# Reshaping a nanobody against an anti-sigma factor antagonist

Target, an anti-sigma factor antagonist (possibly a single domain) from unclassified Acidobacteriota: MSLDIKSREERGVTVVVPRGRLTLDYGSRLHDEVKRVVEGGARRVLIDLSAVDYVDSHGLGQMVACQTTLRRHEGQLRFAGLNEKVHRLMEMTSIPRILQFDSDLPTGLSKLAGTA

Starting nanobody: QVQLQESGGGLEQPGGSLRLSCATSGVTFRIFLMGWYRQAPGKQRELVATFFNEAVTYYADFVEGRFTISRDNAKNTVYLQMNGLRPEDTAVYYCHALEELSHTGVLGQYWGQGTQVTVSS

Structure prediction before any mutation:
């Protein structure tokens, strides 16, 4: 298993799409990509988790670090595309009170595009 | 089976400090994450701080830089250093842990019994 991260623009929102596993083995690659797009001017960021197979505590930490980066730049961050495994993790923790999750990509996109 | 034991609560003056400890035993796999929650009388339990890994922690907004979560891996203990205490911090503080039961992402959830923190008004 590997980790691949790509970004695109849609309706003024930067959509970051990790594919694979968000784990210690892949370092801070998600947070690094978010920092890169924010440095390039992105202020409305959506992370699409639909292709993420597994998240460990380091991966959760990266998600939180991404929010810190966006808050520091007065931007907005949302997450979408929870699979069953990630959804259960969110239910067992207070993470949904910390991060903004939407049930699917179109919902998250509309919320970010509508808040400009 | 994971057991969490909190200690370090007590009565303190406004502006004072306390250090809470959470000792972990009974881990047969590995701890996924640990954190601190609090519950004041008549209120819902709320997240205070979470330790995700060596580089990343989370603090609730109401902490306002006054608390620090830390971990001693050699002792399997997580700490919450609480400075600048306010009467609003009065609550039972609970240690929380998720244990990874297998590499497939199945998690066990555990709570301590709580330690009372009281800050006089």
């Amino acid at each position: 298993m590997s980790l691949d991260i790509k970004s695109r623009e849609e309706r003024g929102v930067t959509v970051v799409v990790p594919r694979g596993r968000l784990t210690l083995d892949y370092g801070s690659r998600l947070h690094d990509e978010v920092k890169r797009v924010v440095e390039g001017g992105a202020r409305r960021v959506l992370i699409d988790l639909s292709a993420v197979d597994y998240v460990d505590s380091h991966g959760l930490g990266q998600m939180v670090a991404c929010q810190t980066t966006l808050r520091r730049h007065e931007g907005q961050l949302r997450f979408a595309g929870l699979n069953e495994k990630v959804h259960r993790l969110m239910e067992m923790t207070s993470i949904p009170r910390i991060l903004q999750f939407d049930s699917d990509l179109p919902t998250g996109l509309s919320k970010l595009a509508g808040t400009a | 089976q994971v057991q969490l034991q909190e200690s370090g609560g007590g009565l303190e003056q406004p502006g004072g400090s306390l250090r809470l400890s959470c000792a972990t035993s009974g881990v047969t796999f590995r701890i996924f994450l640990m954190g601190w929650y609090r519950q004041a009388p008549g209120k819902q339990r709320e997240l205070v701080a979470t330790f995700f890994n060596e580089a990343v922690t989370y603090y609730a907004d109401f902490v306002e830089g006054r608390f620090t979560i830390s971990r001693d891996n050699a002792k399997n203990t997580v700490y919450l250093q609480m400075n600048g205490l306010r009467p609003e911090d009065t609550a039972v503080y609970y240690c929380h842990a998720l244990e990874e039961l297998s590499h497939t992402g199945v998690l066990g959830q555990y709570w301590g019994q709580g330690t009372q923190v009281t800050v006089s008004s």

The site was a largely helical patch, running from target S57 to R71 and from L89 to I98. The nanobody met it with all three CDR loops and with framework residues Y37, L47 and D61. Numbering is sequential along each chain rather than by an antibody scheme.

All structures and binding effects here were computed, not measured. Each variant was compared with its parent, the best design up to that point.

## Variant 1

The first changes were L33→F/F52→Y/N53→H. Binder L33 grazed target L60 and T93, F52 lay against L60, G61, V64 and I95, and N53 hydrogen-bonded to H58. The variant was inferior by the score and had no reliable pose. Three larger side chains may have crowded the interface.

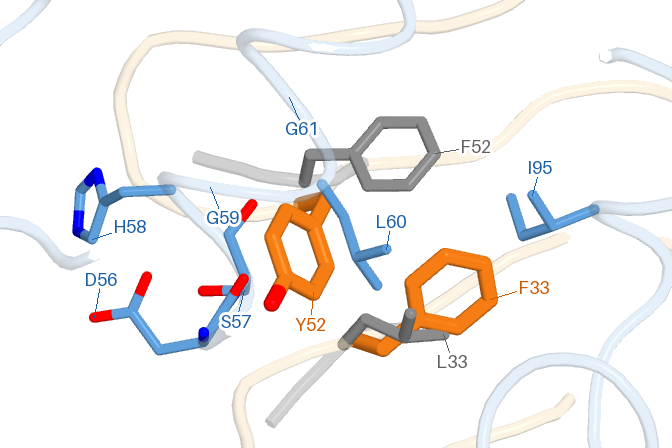
F52→Y and L33→F near target H58, L60, G61 and I95, with old side chains gray, new ones orange and target residues blue. Dashes in these pictures mark polar contacts in a single prediction; the text counts only contacts that most of the models share.

## Variant 2

F32→L replaced a CDR1 ring resting on target D56, S57, L60 and L89. By the score, this was inferior to the parent, and its placement was uncertain. Leucine is also hydrophobic, so the ring's size or flat shape probably mattered.

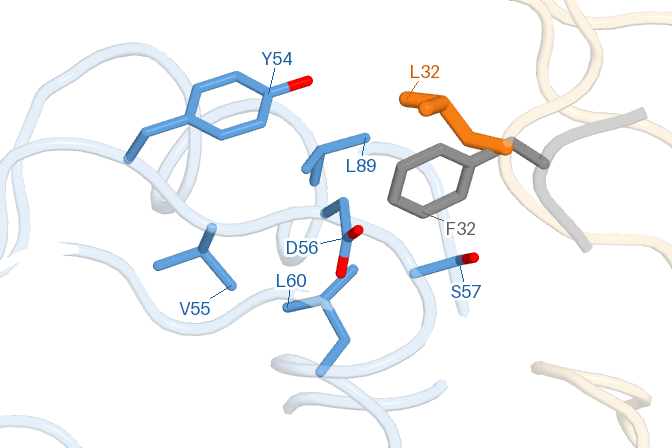
F32→L beside target D56, S57, L60 and L89.

## Variant 3

Y58→H/L98→F altered binder Y58, which covered target V64 and I98, and binder L98, which touched target M92. The pair proved inferior by the score, with no trustworthy pose. Histidine may suit that hydrophobic surface poorly, or phenylalanine may have been too bulky.

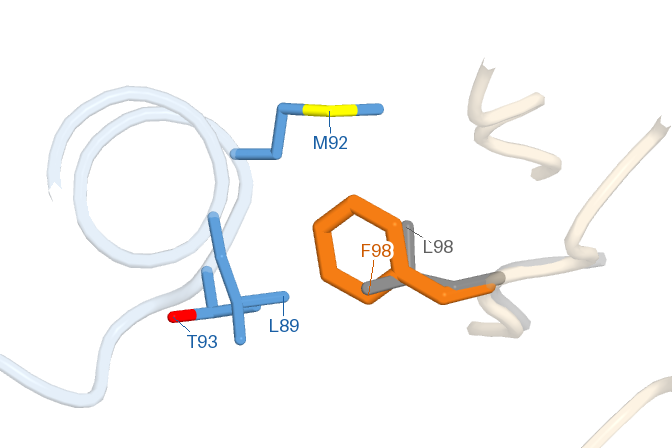
L98→F near target L89, M92 and T93.

## Variant 4

In L33→Y/S102→R, binder L33 only brushed target L60 and T93, while S102 had no lasting contact. The result was superior by the score and became the parent.

Y33 settled against target T93 and S94 and hydrogen-bonded to the S94 backbone, while R102 remained unengaged. The pose shifted: binder R30 and T50 gained hydrogen bonds to target S57 and S94, L47 reached R97, and F32 left D56, L60 and L89. The new hydroxyl plausibly helped, though neither change was tested alone.

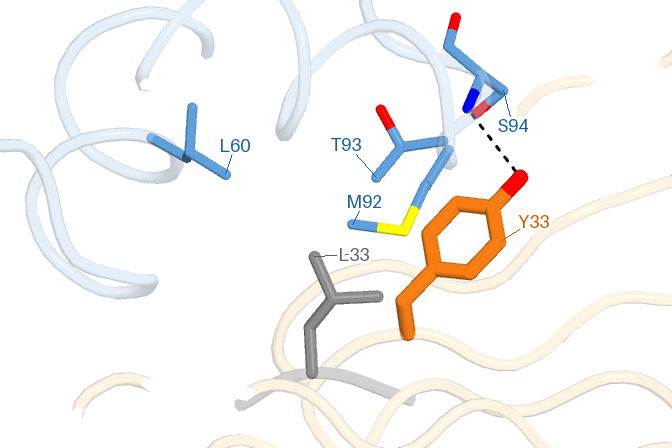
L33→Y with target L60, M92, T93 and S94.

## Variant 5

Next came Y33→E/L98→A/Q109→M. Binder Y33 held target T93 and S94, binder L98 leaned on M92, and Q109 had no steady partner. This variant was superior by the score, so all three changes were carried forward.

E33 hydrogen-bonded to both the backbone and side chain of target S94. A98 nearly let go of M92, while M109 covered M92 and T93. In the shifted pose, binder F32 gained L60, T93 and I95, T50 lost S94, and F52 lost L60. A carboxylate suits serine's hydrogen-bond donors and methionine offers flexible nonpolar contact, but the credit cannot be divided.

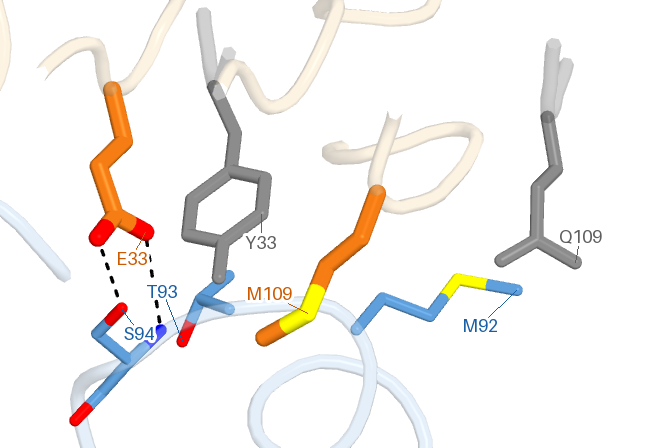
Y33→E and Q109→M beside target M92, T93 and S94.

## Variant 6

F52→L/M109→Q changed binder F52, now seated on target V64, I95 and I98, and M109, on M92 and T93. The score rated it far inferior, and no dependable pose emerged. Both changes reduced nonpolar surface, so either could have been responsible.

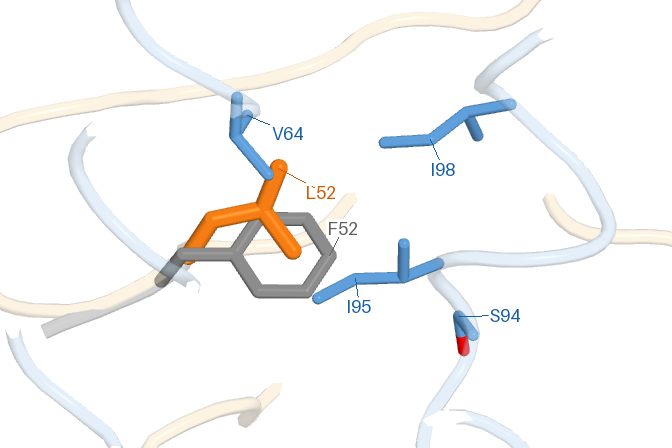
F52→L near target V64, S94, I95 and I98.

## Variant 7

F32→H/F52→Y/E100→S involved three contacts: binder F32 with target S57, L60, T93 and I95, F52 with V64, I95 and I98, and E100's hydrogen bond to S57. It was far inferior by the score and could not be placed with confidence. Making both rings more polar may have spoiled their fit, and serine may have been too short to replace E100.

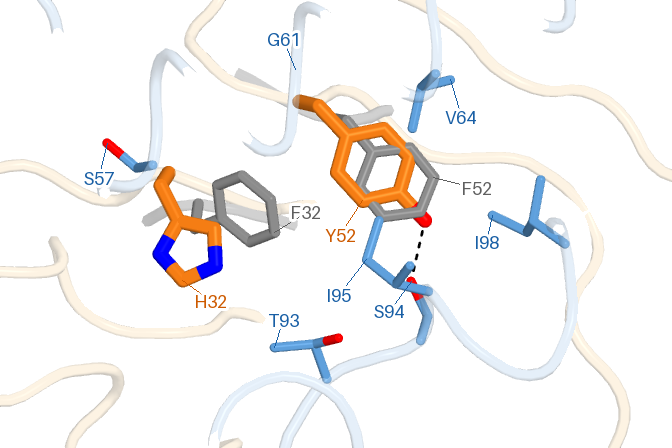
F52→Y and F32→H among target S57, V64, T93, I95 and I98.

## Variant 8

With F32→Q/E33→K/G105→Y, the residues replaced were binder F32 in the same niche, E33 bonded to target S94, and G105, which skimmed L89. By the score the combination was far inferior, and its pose was unresolved. Glutamine lacks a ring, lysine cannot accept hydrogen bonds as glutamate does, and tyrosine adds bulk; any could have contributed.

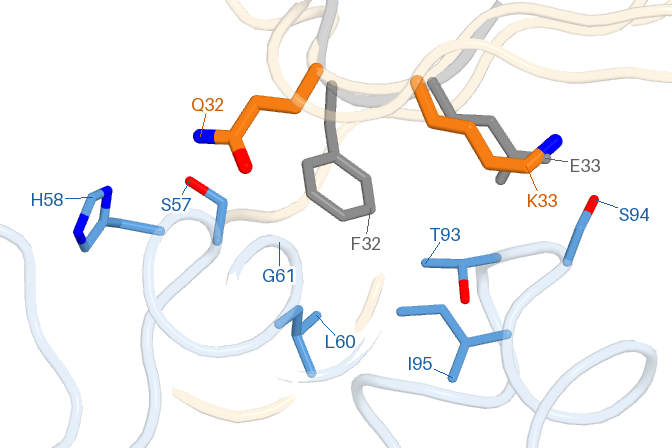
F32→Q and E33→K near target S57, L60, T93, S94 and I95.

## Variant 9

F32→E/G105→A/V106→G again involved binder F32 and G105, along with V106, which touched target T93. This came out far inferior by the score, without a credible pose. Placing a charge beside target L60 and I95 was probably costly, although the CDR3 changes could also have mattered.

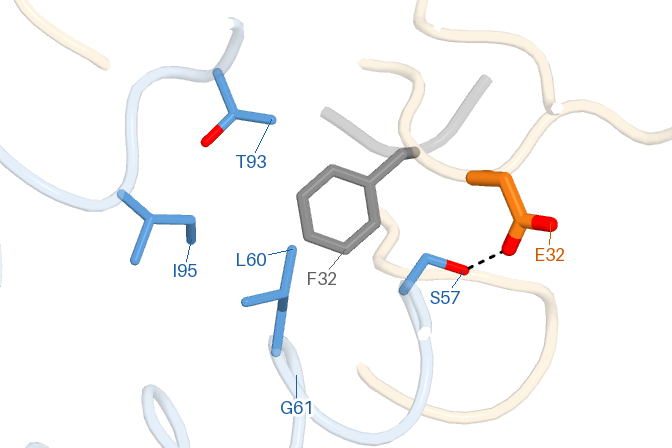
F32→E with target S57, L60, T93 and I95.

## Variant 10

F52→L was then made alone, at the binder's contact with target V64, I95 and I98. It was far inferior by the score and gave no reliable pose. This change was therefore enough to account for variant 6. Leucine likely could not span the three side chains as the ring did.

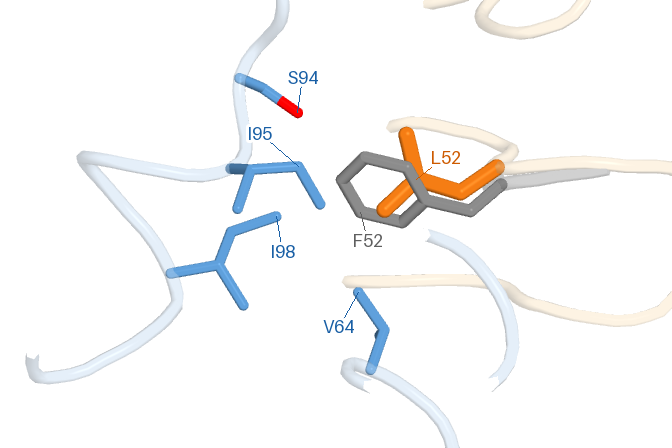
F52→L facing target V64, I95 and I98.

## Variant 11

F52→D swapped the same binder ring, over target V64, I95 and I98, for aspartate. The score placed it far inferior to the parent, with its position uncertain. A short, charged side chain would presumably shed water there and find no polar partner in return.

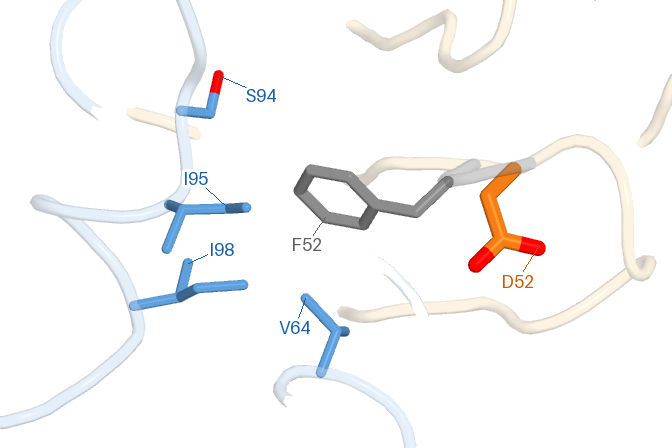
F52→D near target V64, I95 and I98.

## Variant 12

H103→K changed a CDR3 residue with no steady target contact. The variant was superior by the score and took over as parent. K103 only grazed target Y54, too little contact to explain the gain.

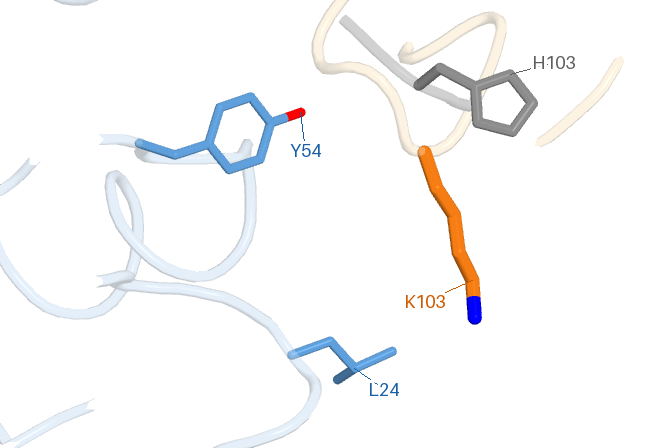
H103→K near target L24 and Y54.

## Variant 13

E33→L/N53→G replaced two hydrogen-bonding binder residues: E33, paired with target S94, and N53, paired with the S57 backbone. Together they were far inferior by the score.

L33 rested on target T93, and G53 scarcely reached S57. As the pose shifted, binder F32 lost I95, and Y37 traded S94 and R97 for the T93 backbone. New contacts from F52 to G61 and Y58 to V64 evidently did not compensate. The lost hydrogen bonds were a likely cause.

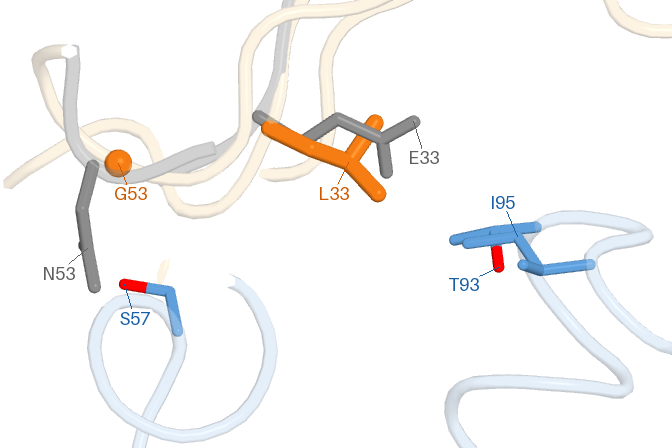
E33→L and N53→G beside target S57, T93 and I95.

## Variant 14

Y58→N shortened a CDR2 side chain lying against target R71 and I98. It was inferior by the score. The nanobody adopted a different pose, with N58 touching target Y54 and hydrogen-bonding to K85. Together with variant 3, this suggested that tyrosine's broad ring helped hold the original orientation.

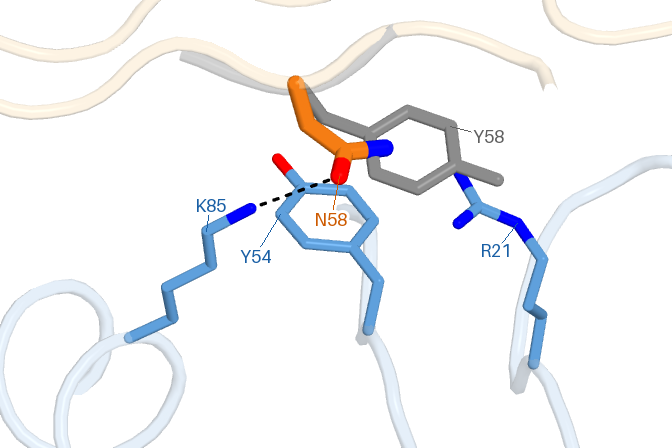
Y58→N with target R21, Y54 and K85.

## Variant 15

G108→V added a side chain at a CDR3 position with no lasting target contact. By the score it was superior, and it became the parent. V108 found no steady partner either, and binder L107 lost target M92. Valine may have stiffened the loop, but the contacts offered no explanation.

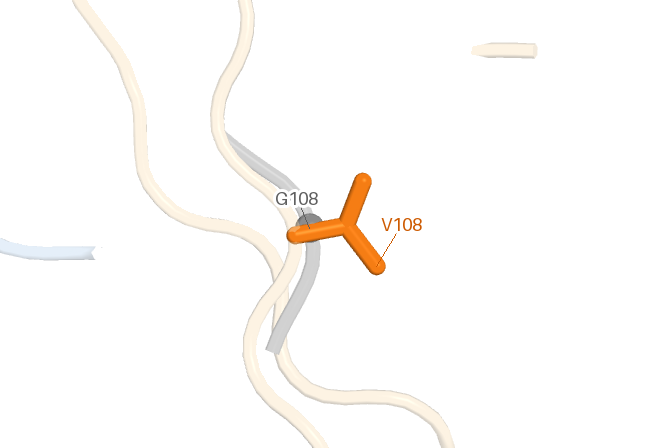
G108→V, with no target residue close enough to be drawn.

## Variant 16

F32→Y added a hydroxyl to the binder ring nestled among target S57, L60, T93 and I95. The outcome was inferior by the score. Y32 hydrogen-bonded to the backbone at S57 and G61 and still touched S57 and T93, but lost L60 and I95. The new bonds apparently did not repay the lost hydrophobic contact.

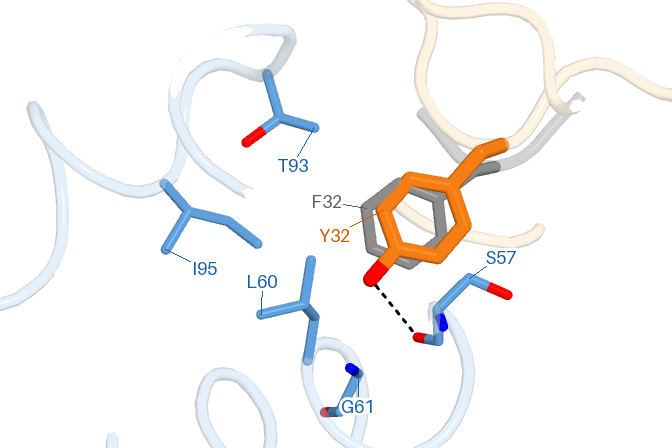
F32→Y among target S57, L60, G61, T93 and I95.

## The resulting design

Variant 15 was the best overall, far superior to the start by the score and with a confidently predicted interface. It carried L33→E/L98→A/S102→R/H103→K/G108→V/Q109→M.

Final nanobody: QVQLQESGGGLEQPGGSLRLSCATSGVTFRIFEMGWYRQAPGKQRELVATFFNEAVTYYADFVEGRFTISRDNAKNTVYLQMNGLRPEDTAVYYCHAAEELRKTGVLVMYWGQGTQVTVSS

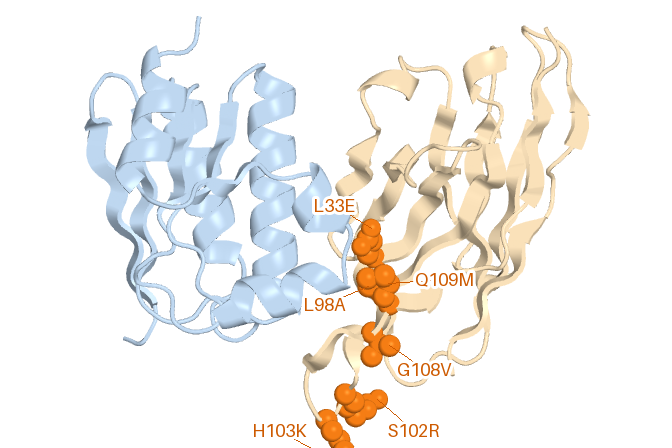
The final complex, with the target pale blue, the binder pale orange and side chains that differ from the start as orange spheres.

## What this target wants

The predictions favored phenylalanine at two binder positions: F32 against target L60, T93 and I95, and F52 against V64, I95 and I98. Binder L47, V56 and Y58 extended this hydrophobic cover, with tyrosine preferred at 58 over target I98.

They also favored hydrogen-bonding side chains around target S94, supplied by binder E33 and Y37, while binder E100 engaged target S57. In CDR3, nonpolar L107 and M109 covered target L89 and M92, though their individual contributions were never isolated. Binder K103 and V108 helped for reasons the contacts did not reveal.

The predictions argued against smaller, more polar or charged replacements at binder positions 32 and 52, against shrinking Y58, and against giving up the hydrogen bonds of E33 and N53 together.